The starting design was a nanobody of 120 residues that sat mainly against the strands of the host cell division inhibitor Icd-like protein from Enterobacteriaceae, engaging it with all three CDRs and part of the framework.

The target sequence was: MATTLTPSHPQFVFVFAAVRRADRKPRICMLRAVAGDEHAARLSLVRDYILSFAGRLPVAEVRA

The starting nanobody sequence was: QVQLQESGGGLVQPGGSLRLSCAASGFTIRHYLMYWVRQAPEKGLEWVSTISPSGRYPYYKDSVKGRFTVSRDNAKNTLYLQMNSLKPEDAAQYYCAADDISYYDNPEYRGQGTQVTVSS

Co-folded model of the target and the binder:
Amino acid sequence: MATTLTPSHPQFVFVFAAVRRADRKPRICMLRAVAGDEHAARLSLVRDYILSFAGRLPVAEVRA
Amino acid sequence: QVQLQESGGGLVQPGGSLRLSCAASGFTIRHYLMYWVRQAPEKGLEWVSTISPSGRYPYYKDSVKGRFTVSRDNAKNTLYLQMNSLKPEDAAQYYCAADDISYYDNPEYRGQGTQVTVSS
């Protein structure tokens, strides 16, 4: 089981303000995804959530 | 006990300015992503601004860019929102909130809010 998925570009933590589509009473939660760009970050979440871009952080900032 | 307390709202004319504060007690905001949301009856709840734990990376909803400035003072355990060039559509109850972005599905903390009213 070998993987070749080492990205050649920086990865960021993308932060979204999100409302779950299924919720009857909307409540904002902050979601994050690690990705190389915003489009990729949205793809895994957009099915279940209404998303507003709320930040892009370097990985070091999250761990600090 | 954990608390966020917003203040600084009020009544202002279009084009005016307000500075909101959000004081935290019972925890330190130093490691938290801090953000502002607002709620108006006809628009529902919407995100306004986010600032990274260090304060180095602020982000804004497009309609407020250039008019609002988010900042934080981690030593005073306080988040700020400077609102300039206020418009009637900015009128809302403003809430600050804290999210520890180191963990998924963390409980977030949210204050009771402060009202911003913009009259013509």
């Amino acid at each position: 089981m070998a993987t070749t998925l080492t990205p050649s570009h920086p990865q960021f933590v993308f932060v979204f303000a999100a409302v779950r589509r299924a919720d009857r009473k909307p409540r904002i939660c902050m979601l994050r995804a690690v990705a190389g760009d915003e489009h990729a970050a949205r793809l895994s979440l957009v099915r279940d959530y209404i998303l507003s871009f709320a930040g892009r952080l370097p990985v070091a900032e999250v761990r600090a | 006990q954990v608390q966020l307390q917003e203040s600084g709202g009020g009544l202002v004319q279009p084009g005016g300015s307000l500075r909101l504060s959000c004081a935290a007690s019972g925890f330190t905001i130093r490691h938290y992503l801090m953000y502002w949301v607002r709620q108006a009856p006809e628009k529902g709840l919407e995100w306004v601004s986010t600032i990274s734990p260090s304060g180095r990376y602020p982000y804004y909803k497009d309609s407020v860019k250039g008019r609002f400035t988010v900042s934080r003072d981690n030593a005073k355990n306080t988040l700020y929102l400077q609102m300039n060039s206020l418009k009637p559509e900015d009128a809302a109850q403003y809430y600050c909130a804290a999210d520890d972005i180191s963990y998924y599905d963390n409980p977030e903390y949210r204050g009771q809010g402060t009202q911003v009213t913009v009259s013509s």

All structures and binding outcomes here were predicted in silico, and none was measured. Residues are numbered sequentially along each chain, without an antibody numbering scheme.

In CDR1, Leu33 lay against target Val15 and Tyr35 against target Met30. Framework residues Val37, Leu45 and Arg110 met target Ile28, while Trp47 covered target Ala17 and Ala54. CDR2 followed the target from Phe53 to Glu61, and CDR3 made backbone hydrogen bonds to target Arg32. Each candidate was built from, and compared with, the best design so far, called the baseline. All replacements were in the binder.

The first candidate had lysine in place of Tyr57, a CDR2 residue that rested on target Pro58 and Glu61. Its predicted affinity, set against the baseline, came out behind, and no reliable pose emerged. Although lysine could in principle pair with the glutamate, it probably made a poor substitute for a flat ring against proline.

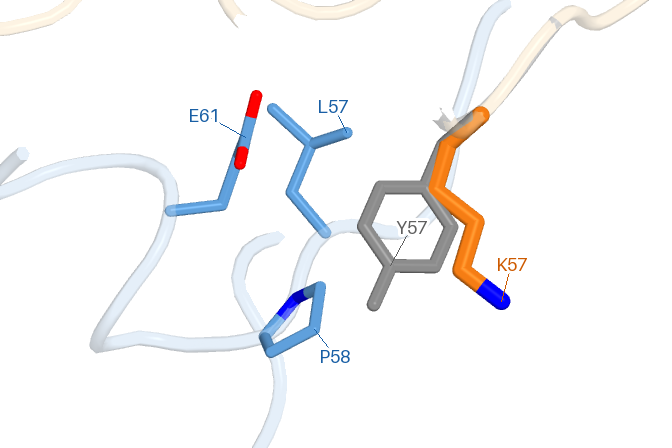
Lysine (orange) in place of Tyr57 (gray), with the variant laid onto the earlier design's pose beside target Leu57, Pro58 and Glu61 (blue). Each close-up shows one of several predicted models, with close polar atoms joined by dashes; the discussion ignores those that don't recur across predictions.

The second candidate combined aspartate in place of Tyr59, valine in place of Ser102 and tryptophan in place of Tyr103. Tyr59 in CDR2 spanned target Phe53 to Arg56 and hydrogen-bonded to that arginine's backbone. In CDR3, Ser102 grazed target Val62, and the Tyr103 backbone bonded to target Arg32. The combination tended to worsen modelled binding greatly and could not be placed with confidence. Losing the broad Tyr59 contact was a plausible cause, though it was not isolated.

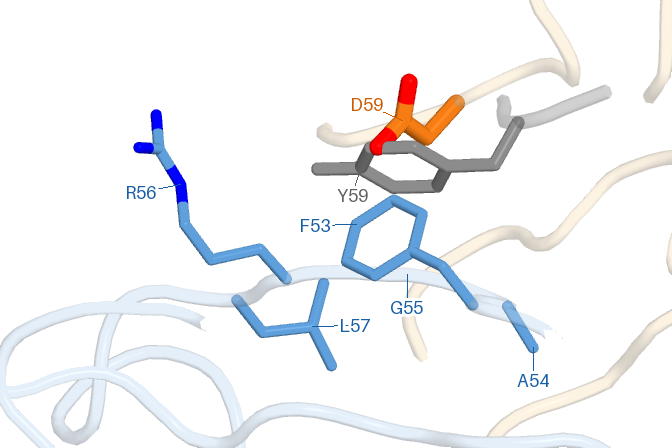
Aspartate in place of Tyr59, beside target Phe53 to Leu57.

Next came arginine in place of Tyr35, serine in place of Gly55 and phenylalanine in place of Tyr57. Tyr35 had covered target Met30, Gly55 had skirted target Glu61, and Tyr57 had met target Pro58 and Glu61. On this prediction, the three would make binding much weaker. The pose was uncertain. Putting a charge against methionine looked the harshest change, but either CDR2 replacement could have contributed.

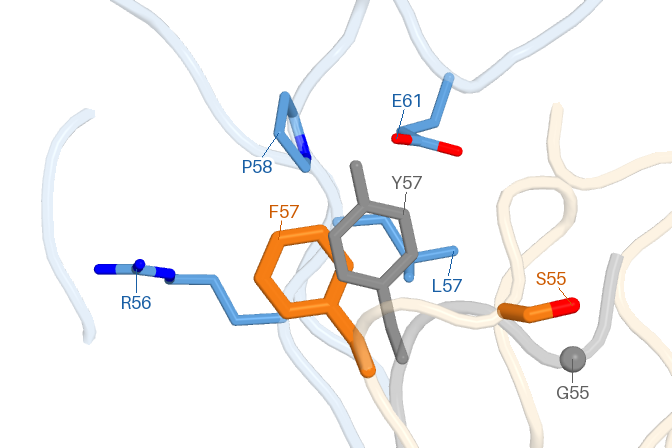
Phenylalanine in place of Tyr57 and serine in place of Gly55, near target Arg56, Leu57, Pro58 and Glu61.

The fourth candidate carried lysine in place of His31, glutamine in place of Tyr57 and glutamate in place of Asp99. Whereas Tyr57 lay against target Pro58 and Glu61, His31 in CDR1 only brushed target Ala64, as Asp99 in CDR3 did target Met30. Computed affinity fell behind the baseline, with no dependable structure to inspect. Removal of the Tyr57 ring may again have mattered, since it had the most contact to lose.

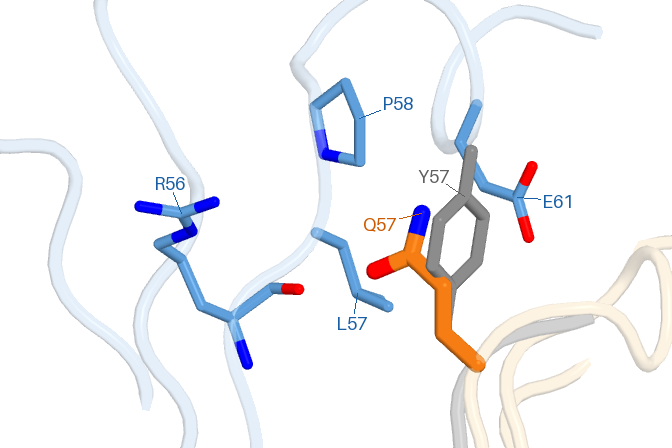
Glutamine in place of Tyr57, near target Arg56, Leu57, Pro58 and Glu61.

Histidine in place of Tyr35, the CDR1 ring against target Met30, was then considered alone. It tended to worsen predicted binding sharply and left the nanobody's position unresolved. A smaller, more polar ring presumably offered the methionine too little nonpolar surface, a reading that also fitted the earlier arginine.

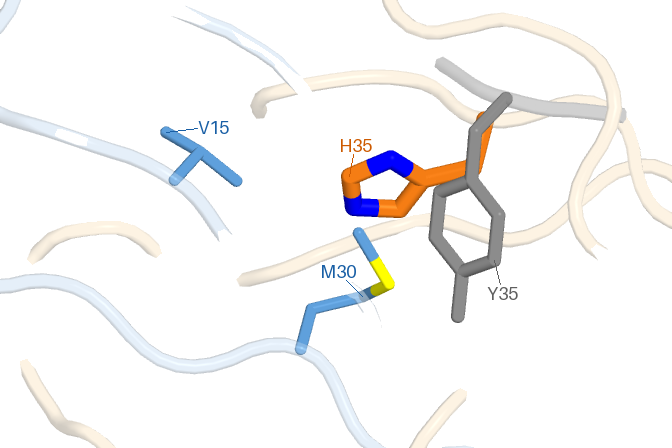
Histidine in place of Tyr35, beside target Val15 and Met30.

The sixth candidate put phenylalanine in place of Leu33, aspartate in place of Ser54 and phenylalanine in place of Tyr103. Leu33 had touched target Val15, Ser54 had hydrogen-bonded to target Glu61 through both backbone and side chain, and the Tyr103 backbone had bonded to target Arg32. By the prediction, these would make binding far weaker. No trustworthy pose resulted, so repulsion between aspartate and the glutamate, or crowding at the valine, remained conjecture.

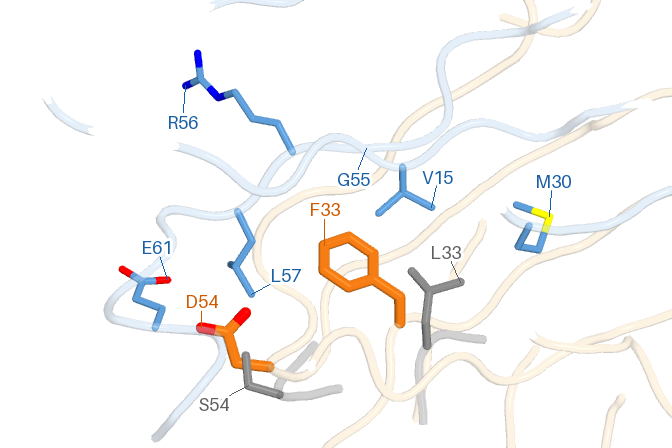
Phenylalanine in place of Leu33 and aspartate in place of Ser54, with target Val15, Met30, Leu57 and Glu61.

Alanine in place of Tyr104 removed a CDR3 ring that scarcely reached target Arg32. Expected affinity came out about even with the baseline, and the starting design was retained. Alanine made similarly faint contact, suggesting that the ring contributed little in this design.

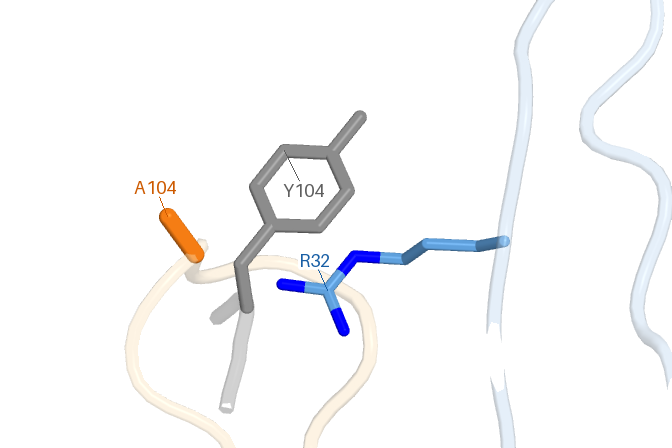
Alanine in place of Tyr104, near target Arg32.

The eighth candidate had tryptophan in place of Asp99, which had made only glancing contact with target Met30. This replacement tended to improve modelled binding, and it became the baseline. The indole lay across target Met30, Leu31 and Arg32, although the backbone bond from binder Tyr103 to that arginine disappeared. A large ring probably covered strand surface that the short, charged aspartate had left unused.

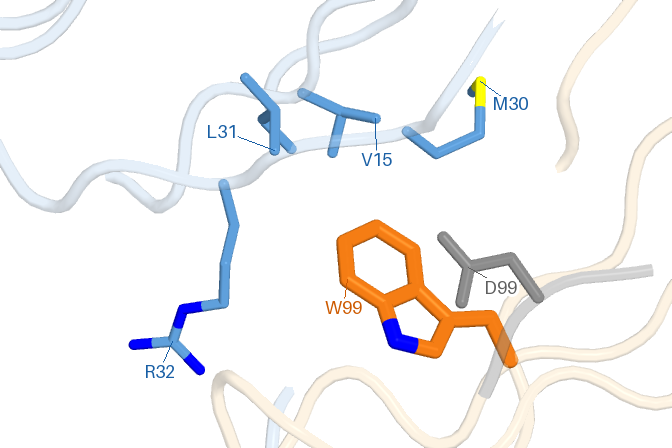
Tryptophan in place of Asp99, with target Val15, Met30, Leu31 and Arg32.

The following candidate had leucine in place of Ile29, glutamate in place of Tyr57 and glutamate in place of Trp99. Ile29 in CDR1 had no lasting contact, but Tyr57 met target Pro58 and Glu61, and Trp99 covered target Met30 to Arg32. On this prediction, binding would be much weaker. No convincing arrangement was found. Exchanging two contacting rings for acids was the likely cost, though their shares could not be separated.

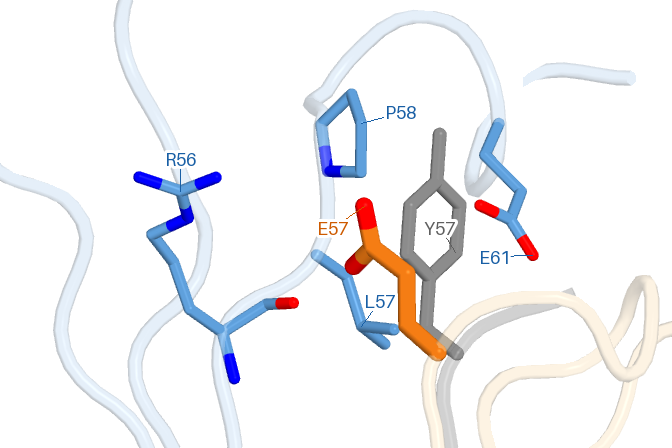
Glutamate in place of Tyr57, near target Arg56, Leu57, Pro58 and Glu61.

Glutamate in place of Trp99 was also tried alone, removing the ring from target Met30, Leu31 and Arg32. Its predicted affinity came out far behind the baseline. The glutamate formed a salt bridge with target Arg32, a backbone bond to that arginine shifted from binder Ile101 to Asp100, and binder Ser52 gained contact with target Leu57. Charge pairing apparently could not repay the lost packing, in keeping with the earlier advantage of tryptophan over aspartate.

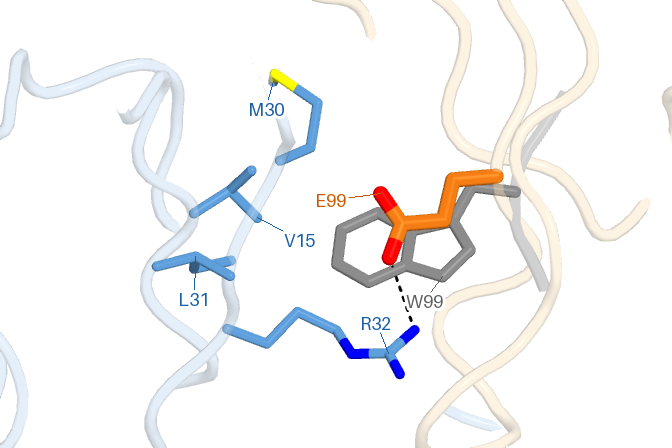
Glutamate in place of Trp99, with target Val15, Met30, Leu31 and Arg32.

The eleventh candidate had isoleucine in place of Arg56, a CDR2 residue at the fringe of target Glu61. It tended to leave computed binding alone and was not carried forward. Isoleucine hardly met the glutamate either, so the arginine's charge had probably been doing little there.

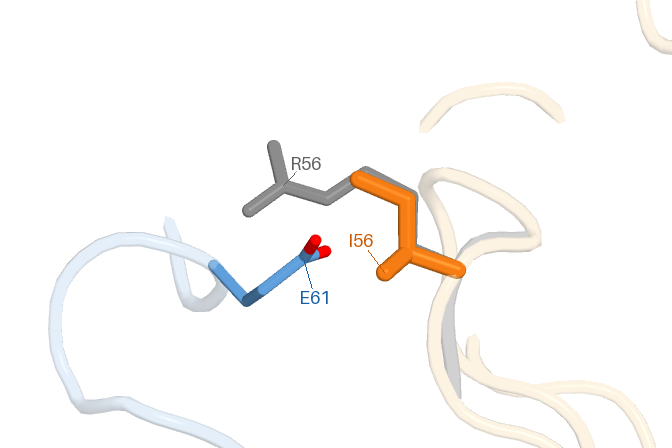
Isoleucine in place of binder Arg56, near target Glu61.

Lysine in place of His31 altered a CDR1 position that had no persistent target contact in this baseline. On this prediction, it would make binding essentially no different, and the baseline stood. Lysine likewise found no steady partner, as might be expected at the margin of an interface.

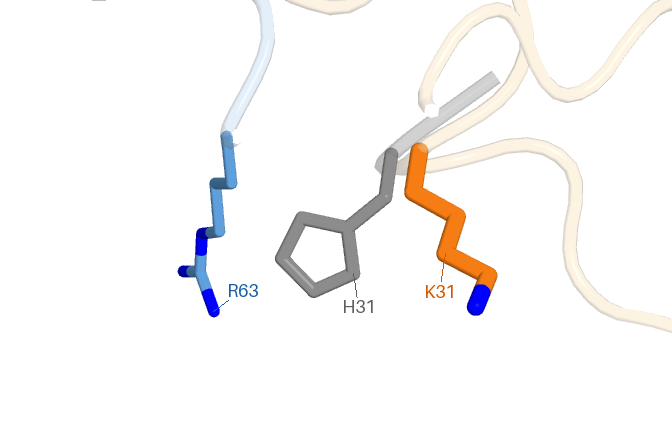
Lysine in place of His31, with target Arg63.

Three CDR2 replacements then came together: alanine in place of Ser52, serine in place of Pro53 and methionine in place of the binder's Pro58. In this baseline the first two only skimmed target Leu57 and Glu61, and the third had no stable contact. Predicted affinity came out ahead, and all three entered the baseline. Ala52 packed against target Glu61, Ser53 hydrogen-bonded to it, and binder Tyr57 gained contact with target Leu57. The loop seemed to fit more closely, but no single replacement could be credited.

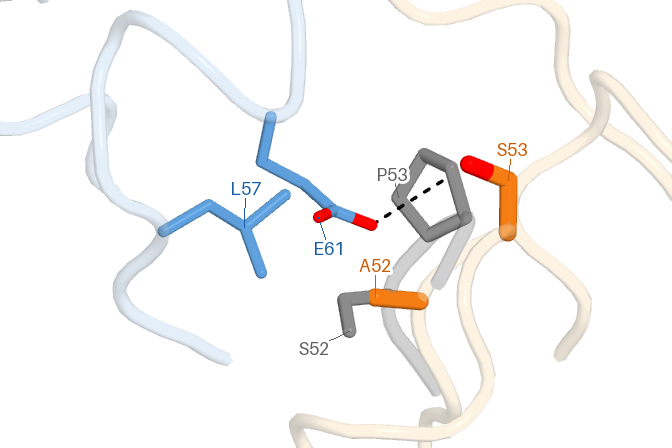
Alanine in place of Ser52 and serine in place of Pro53, beside target Leu57 and Glu61.

Arginine in place of Ile101 was considered next. This CDR3 isoleucine lay against target Arg32 and Val62, with its backbone bonded to the former. The replacement tended to worsen expected binding severely. The new arginine kept that bond, reached target Val62 and Arg63, and bonded to the valine's backbone, but it brought positive charge close to target Arg32. Binder Trp99 also lost contact with target Leu31. Repulsion and disturbed packing probably outweighed the additions.

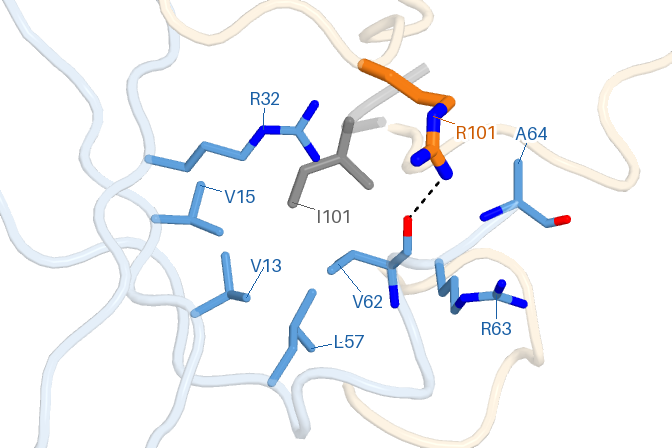
Arginine in place of Ile101, among target Val13, Val15, Arg32, Val62 and Arg63.

The fifteenth candidate had arginine in place of Tyr59, which ran along target Phe53 to Arg56 and bonded to the backbone there. According to the prediction, this would make binding far weaker. The complex had no well-defined pose. With the earlier aspartate candidate, the result suggested that this strand suited an aromatic ring better than a charge of either sign.

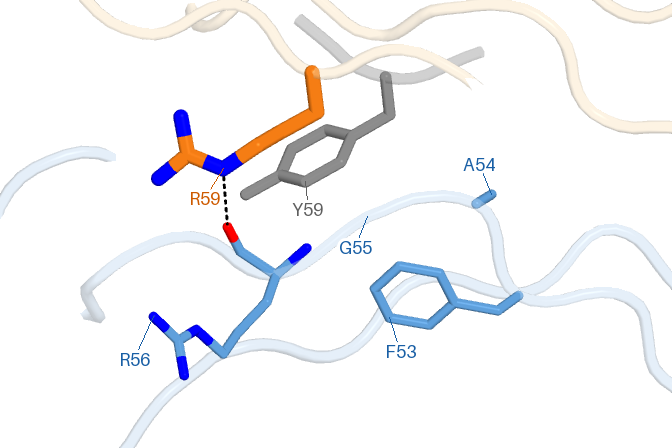
Arginine in place of Tyr59, beside target Phe53, Ala54, Gly55 and Arg56.

Valine in place of Ser102 then appeared alone, in a baseline where the serine hydrogen-bonded to the backbone of target Val62. Its modelled affinity came out ahead, and it became the baseline. Valine packed against target Val62. Elsewhere, binder Leu33 regained target Val15, Ala52 met target Leu57, and Glu108 bonded to the backbone of target Met30. Nonpolar contact apparently served better here than the hydrogen bond. The same replacement had been part of the second candidate, where its companions or the different background may have masked its value.

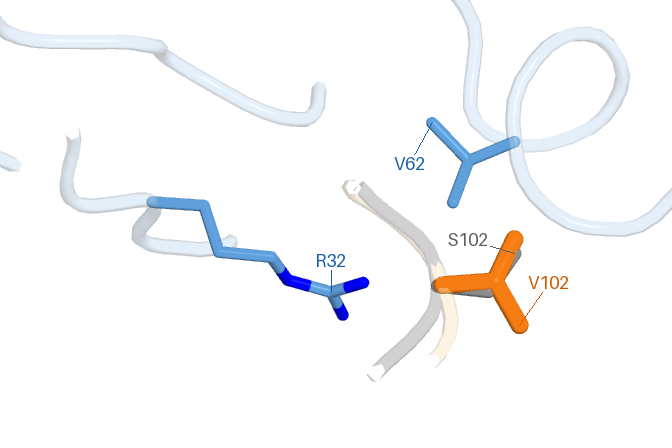
Valine in place of Ser102, with target Arg32 and Val62.

Tryptophan in place of Ile101 enlarged a residue that now touched target Val62 and still bonded through its backbone to target Arg32. It tended to worsen predicted binding greatly. The bond survived and the ring reached target Arg32, Leu57 and Val62, but binder Trp99 lost a contact with target Val15. As with arginine, a bulkier residue seemed to gain its contacts at the expense of Trp99.

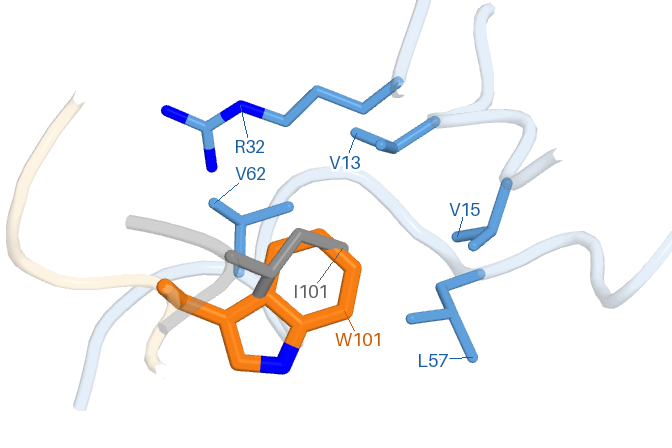
Tryptophan in place of Ile101, among target Val13, Val15, Arg32, Leu57 and Val62.

Another candidate combined proline in place of Ser53, serine in place of Val102 and isoleucine in place of Pro107. Ser53 by then only grazed target Glu61, Val102 rested on target Val62, and Pro107 in CDR3 had no regular contact. On this prediction, the set would make binding weaker, and it was not adopted. Pro53 met target Glu61 and Ser102 recovered its bond to the target backbone, but binder Leu33, Val37 and Ala52 lost their respective contacts with target Val15, Ile28 and Leu57. Giving up Val102 was a likely contributor, given its effect alone.

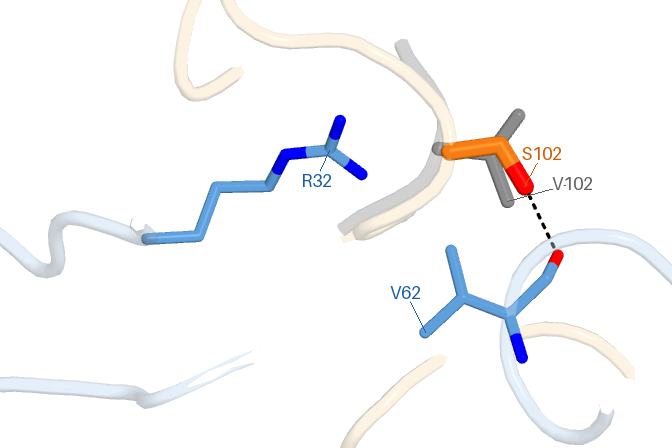
Serine in place of Val102, with target Arg32 and Val62.

The best design overall was therefore the sixteenth candidate, carrying Ala52, Ser53, Met58, Trp99 and Val102. Its predicted binding was far better than that of the starting design, although its interface was modelled with only moderate confidence.

Its sequence was: QVQLQESGGGLVQPGGSLRLSCAASGFTIRHYLMYWVRQAPEKGLEWVSTIASSGRYMYYKDSVKGRFTVSRDNAKNTLYLQMNSLKPEDAAQYYCAAWDIVYYDNPEYRGQGTQVTVSS

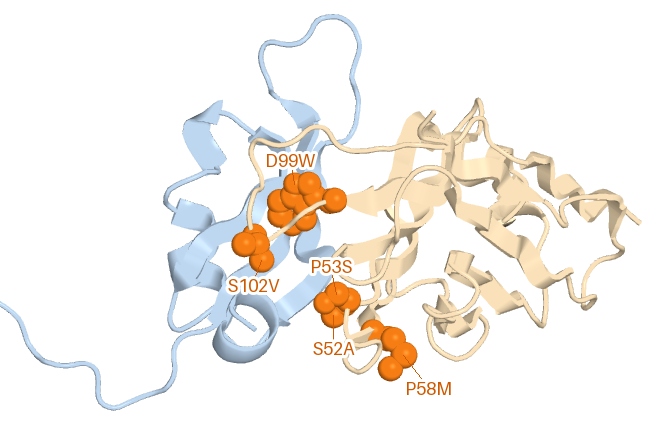
The whole final complex, with the target in pale blue, the binder in pale orange and the side chains that differ from the start as orange spheres.

Taken together, the predictions favored a binder that covered this target's strands with aromatic and nonpolar side chains. They preferred tryptophan at binder position 99 over target Val15 and Met30 to Arg32, tyrosine at 35 against target Met30, tyrosine at 59 along target Phe53 to Arg56, and tyrosine at 57 beside target Pro58. Near target Val62 they favored compact branched residues, isoleucine at 101 and valine at 102. Around target Glu61, small uncharged residues at 52 to 54 were favored, though only as a group. Leu33 and the framework contacts with target Ala17, Ile28 and Ala54 completed the interface but were never tested singly, while positions 31, 56 and 104 tolerated the single replacements tried. The predictions argued against exchanging the contacting rings for charged or smaller polar residues, even when a salt bridge resulted, and against added bulk or positive charge at position 101 beside target Arg32.